Binder design against a Treponema pentapeptide repeat protein

The site on this pentapeptide repeat protein from Treponema mixes exposed hydrophobic side chains with charged and polar ones. A binder, here a helical minibinder of 63 residues, has to cover the greasy surface while accommodating the charges around it. All structures are computed, and each change in binding is a model's prediction about the interface, not a measurement.

Target sequence: MFNMDKKLSYTDLTAALESGSDLNSMNFAGLTLSGVDFSGKRLTGCSFAHACFTNCSFIGTRIRMSFFDFARFEHCIFDKADIQFSCFAGSSFDDTVFTDAELLINNFTGIKTHKCGFKDSDLYASRFIRCSLHNTPFENCNIKKVSFLKNIYNDVSFKSSNTRVAHFDTEEFVR

Starting binder: MSYVEKAIKLLFKIIDDKEIREYIKKQIKNKKQLIALLNFLKKFLPDNKEVQEGVEEILKLME

The two are predicted to dock like this:
Amino acid sequence: MFNMDKKLSYTDLTAALESGSDLNSMNFAGLTLSGVDFSGKRLTGCSFAHACFTNCSFIGTRIRMSFFDFARFEHCIFDKADIQFSCFAGSSFDDTVFTDAELLINNFTGIKTHKCGFKDSDLYASRFIRCSLHNTPFENCNIKKVSFLKNIYNDVSFKSSNTRVAHFDTEEFVR
Amino acid sequence: MSYVEKAIKLLFKIIDDKEIREYIKKQIKNKKQLIALLNFLKKFLPDNKEVQEGVEEILKLME
């Protein structure tokens, strides 16, 4: 990963989480994480590229300028998370939800989702390009300036979202 | 500090959205955060030639 320091271990991660609320500029790429509680923590400039998260909590987690490229999330919760300028490109999400989250200016390009959702979230200026979205509603969201381009949709609703101020492919998808 | 301001000024030539520019100004406190933001922008706007060239120029200045 670009500009990242030495790759840190699972033990380094748990120690950092126990020592305080702030994790800065740490490289946790490739870790397999199960049942890890990030709730209420602040992550800035961290990498979790290619990491696997199972049953992890990101409730109320503040994430900035962090990288989750090609990560996998299974049974994770991002409710009330506050994530900006962060990259999830190429990641997969299964049974993972982002309810009532602030998800501003994030890169979700190329993600694959199954049984997920973004209900009640603010997605301002985020990008969903070339995604495969299955059973993943975007209901009651702010999608102003969000790009939804070249996606495959299966069982996806934009009910109560401001679709007129988002960017979709022509008339291919209208809600 | 001065090259952080220089980098923000260059980014604002590329990003023509007042709200996004304000969010950028709030995030950067040090060199490491600036590097992280610059690398994010490269991936966020991969087809924008001005962003790609501008980011690389700024990264070079910080070497």

The starting design is the initial running best. Its second and third helices lie against the target's Met65, Phe67, Phe85 and Ile105.

The variant Y23R with I24W is expected to be a much weaker binder. The binder's Tyr23 rests against target Phe85, Leu104, Ile105 and Tyr124, whereas arginine only grazes Gln84 and Leu104. At binder position 24, tryptophan adds target Arg64 and Met65 to isoleucine's contact with Phe85, but the neighbouring Gln27 loses its packing. Crowding or added positive charge near the target's arginines could be responsible. The starting design stays.

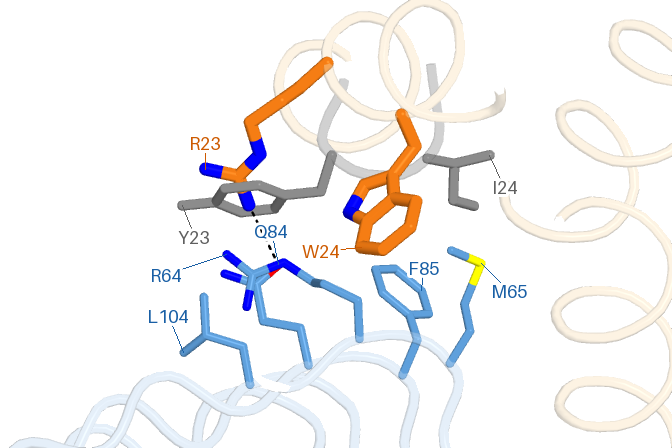
Y23R and I24W near target Arg64, Met65, Gln84, Phe85 and Leu104, with the old binder laid onto the new pose, old side chains gray, new ones orange and target residues blue. The close-ups each come from a single predicted structure, whose polar contacts are dashed; a bond that most other predictions lack is treated as absent in the text.

With D17G and K32D, predicted affinity decreases, and neither is kept. Glycine gives up binder Asp17's hydrogen bond to target Tyr124 and its salt bridge to Lys145. Binder position 32, in the third helix, skims the target with either side chain. The lost polar contacts may matter, as may a more flexible loop or an acid near target Asp5.

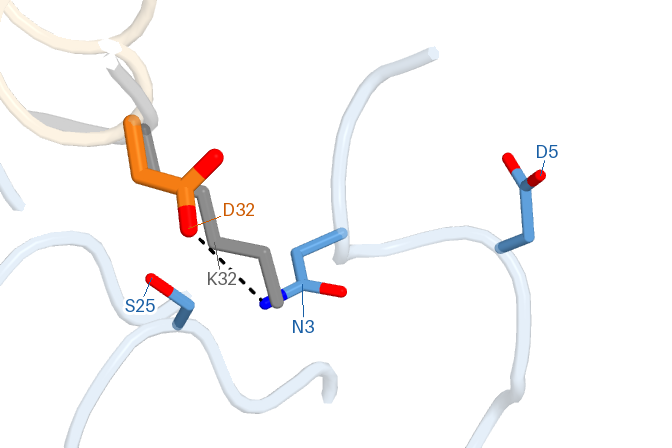
K32D beside target Asn3, Asp5 and Ser25.

Q27E alone brings a predicted gain. The binder's Gln27, in the second helix, hydrogen bonds to target Arg64 and Gln84. Glutamate is almost the same size but negatively charged, and it forms salt bridges with target Arg62 and Arg64 while still touching Phe85. Charge pairing is the likely benefit, and this variant becomes the running best.

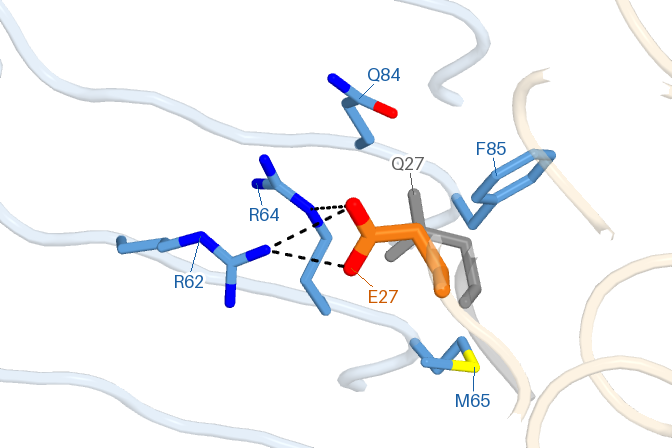
Q27E among target Arg62, Arg64, Met65, Gln84 and Phe85.

Combining I20Q and L45G lowers predicted affinity sharply. The binder's Ile20 brushes target Phe85 and Ile105, while glutamine lies against Tyr124. Glycine drops binder Leu45's faint contact with target Arg127, and binder Phe40 comes away from Ile105 and Asn106. Both hydrophobic residues may support the binder's shape more than their light target contacts suggest, and both are retained.

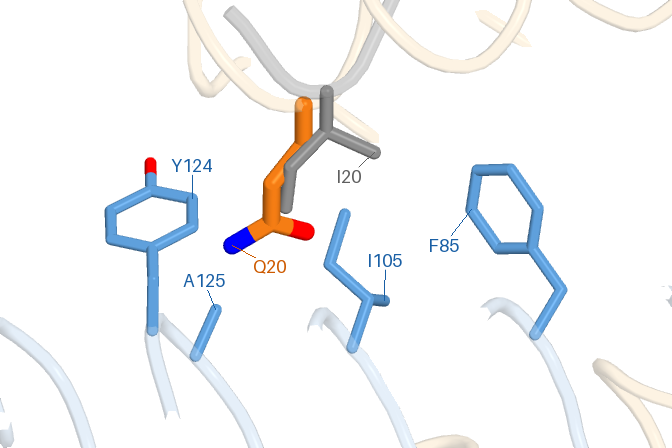
I20Q with target Phe85, Ile105, Tyr124 and Ala125.

For K32V with L37A, the result is a large predicted loss, leaving the running best unchanged. Valine, like lysine, hardly reaches target Ser25. The binder's Leu37, in the third helix, covers target Met65 and Phe85, but alanine reaches only Met65. A gap over Phe85 is a plausible cause, though the replacements are not separated.

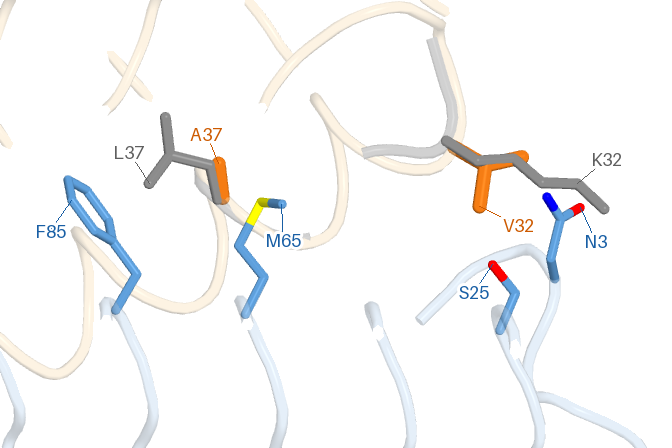
L37A and K32V with target Asn3, Ser25, Met65 and Phe85.

L37F with N39K is more likely to bind, by the model, and both are carried forward. Phenylalanine keeps leucine's partners, target Met65 and Phe85, and offers them a broad ring that suits sulfur and aromatic neighbours. Binder position 39 moves from target Phe2 to Phe67. Elsewhere, binder Leu11 and Ile15 join the interface as Asp17 and Glu19 lose polar contacts, suggesting a shift toward hydrophobic packing.

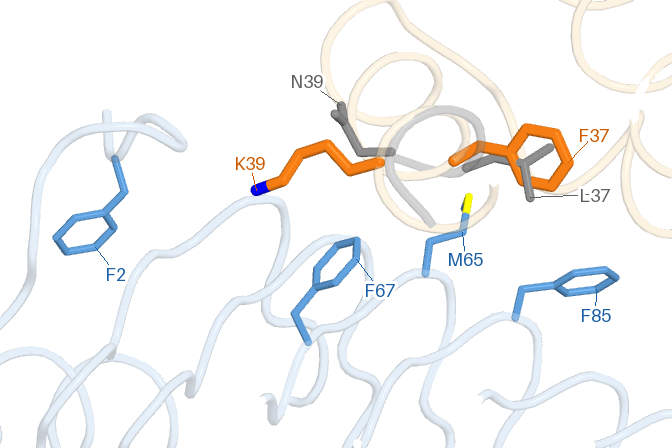
L37F and N39K with target Phe2, Met65, Phe67 and Phe85.

F40L, made alone, gives far lower predicted affinity and is discarded. The binder's Phe40 sits in the third helix, against target Phe67, Phe85, Ser86 and Ile105. With leucine, the model cannot place the binder reliably, so there are no new contacts to interpret. Hydrophobicity alone seems insufficient here, and the ring's size and flatness probably matter.

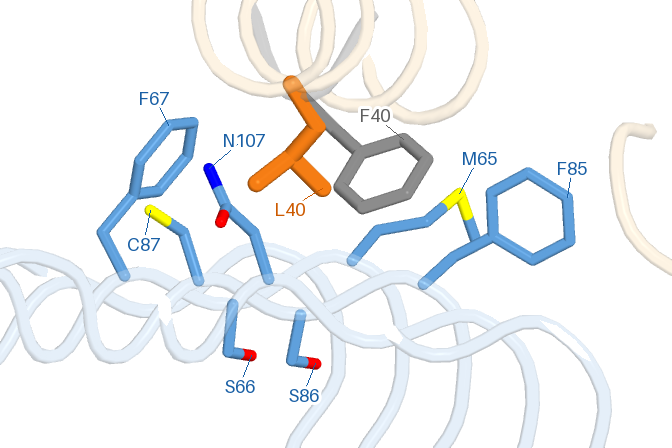
F40L with target Met65, Ser66, Phe67, Phe85, Ser86, Cys87 and Asn107.

Predicted affinity increases with Y23N and E63Q, which enter the running best. By now the binder's Tyr23 hydrogen bonds to target Arg62 and Arg64, and asparagine makes no lasting contact. Neither does the binder's terminal residue 63, before or after. Binder Phe12 gains target Phe85 and Leu59 gains Phe2, so the binder may settle more closely, but contacts at the replaced positions do not explain the gain.

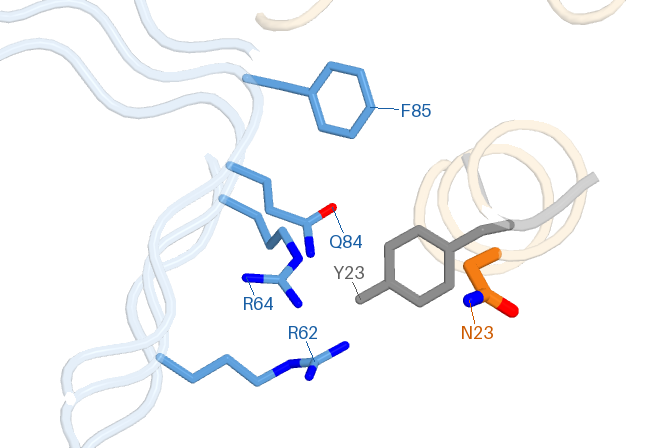
Y23N near target Arg62, Arg64, Gln84 and Phe85.

The pair L11I and F37L is expected to be a weaker binder and is set aside. Isoleucine in the binder's first helix still meets target Phe85, and Leu37 still meets Met65 and Phe85. Binder Lys43 leaves target Phe67. With so few partners changing, the loss may reflect how fully leucine covers the surface compared with a ring.

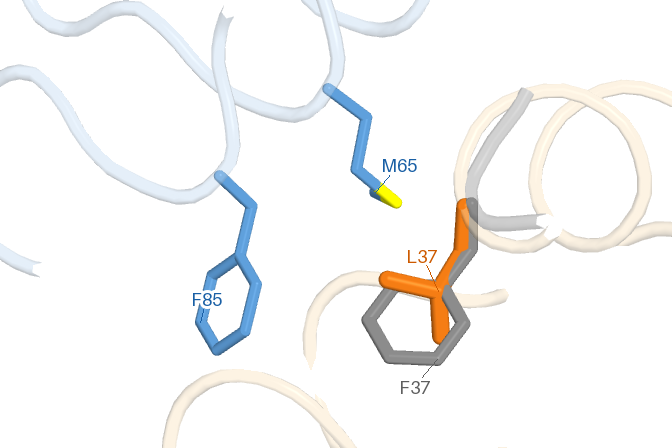
F37L against target Met65 and Phe85.

Together, I24Y and E27D produce a steep drop in predicted affinity and are not adopted. The shorter aspartate preserves the salt bridges to target Arg62 and Arg64. Tyrosine at binder position 24 keeps target Phe85 but trades Met65 for Ile105, while binder Phe12 and Ile20 lose Phe85. As with tryptophan, a large ring here may displace its neighbours, although aspartate's shorter reach could also contribute.

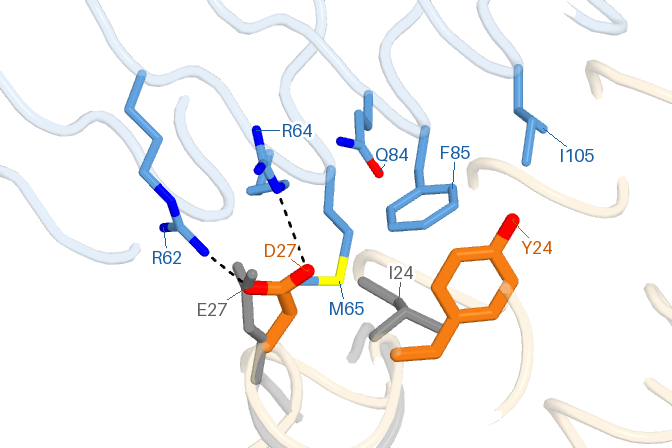
E27D and I24Y with target Arg62, Arg64, Met65, Gln84, Phe85 and Ile105.

A36K with F37M is far less likely to bind, by the model, so the running best stands. Where binder Ala36 lightly touches the target, lysine hydrogen bonds to the backbone of target Gly45. Methionine keeps phenylalanine's partners, but binder Phe12, Ile15 and Ile35 each lose packing. The long lysine may wedge the surfaces apart, or flexible methionine may substitute poorly for a ring.

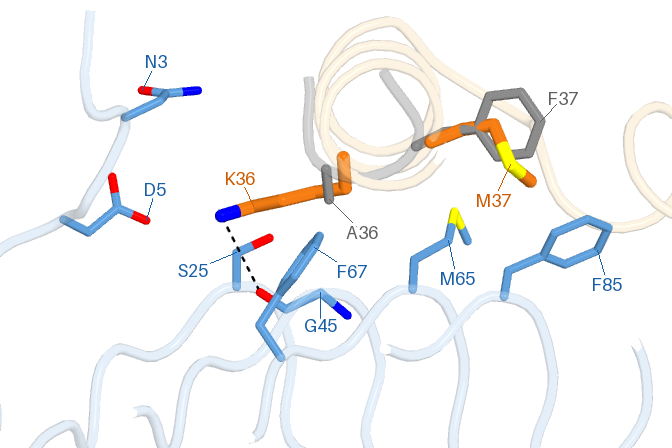
A36K and F37M with target Asn3, Asp5, Ser25, Gly45, Met65, Phe67 and Phe85.

Predicted affinity is much lower with E27R and F37I, and both are dropped. Arginine forfeits the salt bridges to target Arg62 and Arg64 and, although it hydrogen bonds to target Thr44, sits near the like charge of Arg42. Isoleucine still touches target Met65 and Phe85. Charge reversal is a natural explanation, but the missing ring may share the cost.

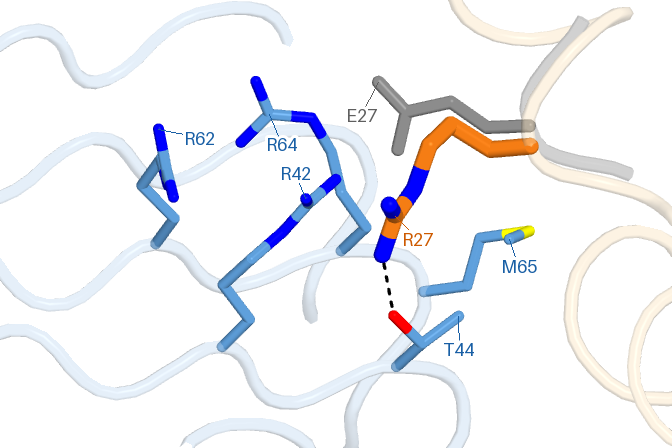
E27R with target Arg42, Thr44, Arg62, Arg64 and Met65.

K43R with F44Y leaves predicted affinity about the same and is not taken up. At the end of the binder's third helix, arginine preserves lysine's salt bridge to target Asp69 and the backbone hydrogen bond to Asn107. Tyrosine keeps phenylalanine's contacts with target Ile105, Asn106 and Arg127, and adds a hydrogen bond to the Ala125 backbone. That bond may only repay the cost of taking a hydroxyl out of water.

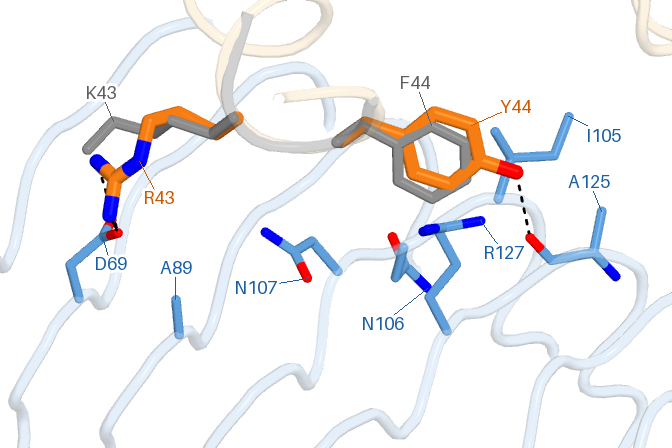
F44Y and K43R with target Asp69, Ala89, Ile105, Asn106, Asn107, Ala125 and Arg127.

Restoring asparagine with K39N makes no appreciable predicted difference, and lysine stays. Asparagine touches target Phe2 as well as Phe67, while binder Ile35 and Leu59 lose Phe2. This indifference suggests that the earlier gain from L37F with N39K came mainly from phenylalanine.

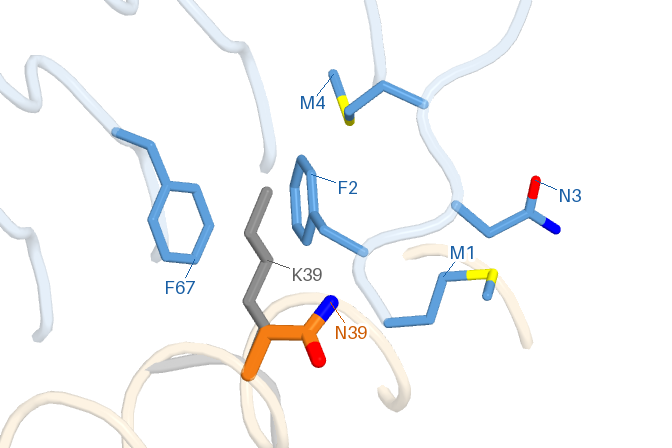
K39N with target Met1, Phe2, Asn3, Met4 and Phe67.

A predicted loss follows L11M with F37L, and neither is retained. Methionine maintains binder position 11's contact with target Phe85, but Leu37 now reaches only Met65, and binder Phe12 also leaves Phe85. Both variants that restore leucine fare worse, which points toward the ring, though each also alters position 11.

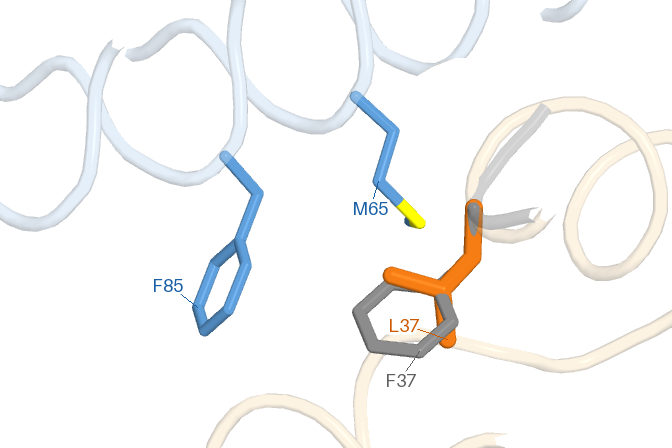
F37L beside target Met65 and Phe85.

With F37Y and K39L, predicted affinity is essentially unchanged, as is the running best. Tyrosine covers target Met65 and Phe85 as phenylalanine does, and leucine takes over lysine's contact with target Phe67. This fits a preference for an aromatic ring at binder position 37 and considerable freedom at 39.

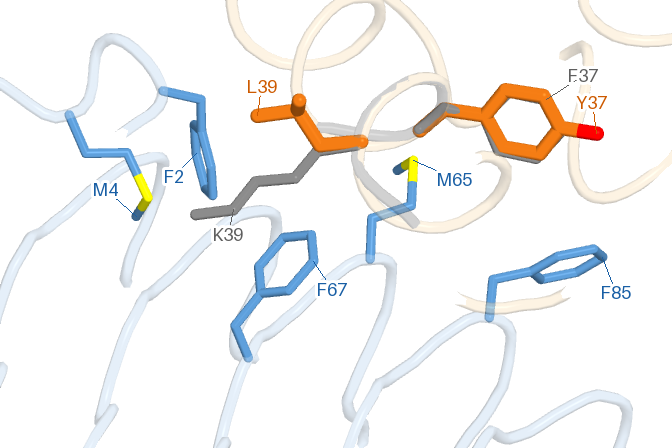
F37Y and K39L with target Phe2, Met4, Met65, Phe67 and Phe85.

I24R with F40N is expected to be a far weaker binder and is discarded. The binder's Ile24 and Phe40 both cover target Phe85, along with Met65 and Phe67 respectively. With charged and polar side chains there, the model finds no dependable binding arrangement. Given the F40L result, losing the ring could be enough, so arginine's own effect is unknown.

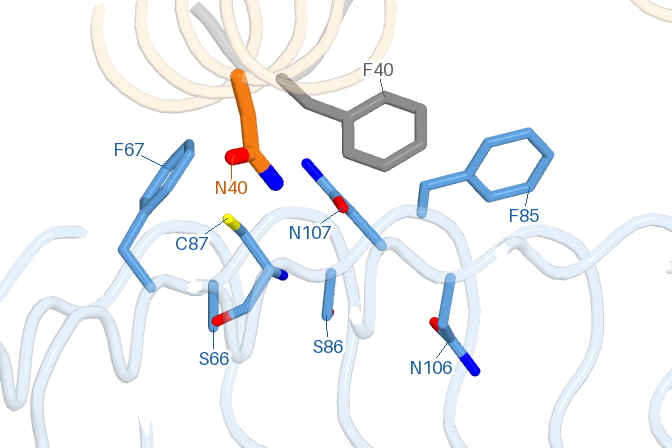
F40N with target Ser66, Phe67, Phe85, Ser86, Cys87, Asn106 and Asn107, the variant laid onto the earlier design's pose.

The best design overall carries Y23N, Q27E, L37F, N39K and E63Q. Its predicted affinity is far higher than that of the start, and its interface is modelled with confidence.

Final binder: MSYVEKAIKLLFKIIDDKEIRENIKKEIKNKKQLIAFLKFLKKFLPDNKEVQEGVEEILKLMQ

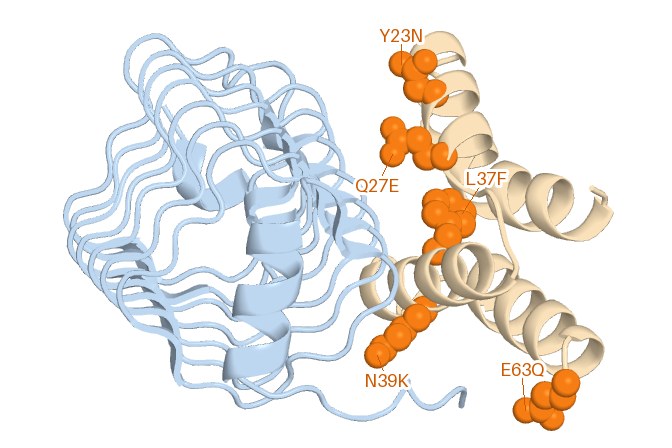
The whole final complex, with the target pale blue, the binder pale orange and side chains that differ from the start as orange spheres.

The predictions favor a hydrophobic cover over target Met65, Phe67, Phe85 and Ile105. Its core is phenylalanine at binder position 40, where even leucine is a large predicted loss, and phenylalanine or tyrosine at 37. Binder Leu11, Phe12, Ile15, Ile20 and Ile24 complete the cover. At its edges, the favored design sets binder Glu27 against target Arg62 and Arg64, a basic residue at 43 against Asp69, and an aromatic at 44 against Ile105 and Arg127. Binder position 39 is tolerant, and 23 need not touch the target.

The predictions argue against giving up the ring at binder position 40. On the less certain evidence of paired replacements, they also disfavor nonaromatic residues at 37, bulky ones at 24, positive charge at 27, lysine at 36 and glycine in the loops at 17 and 45.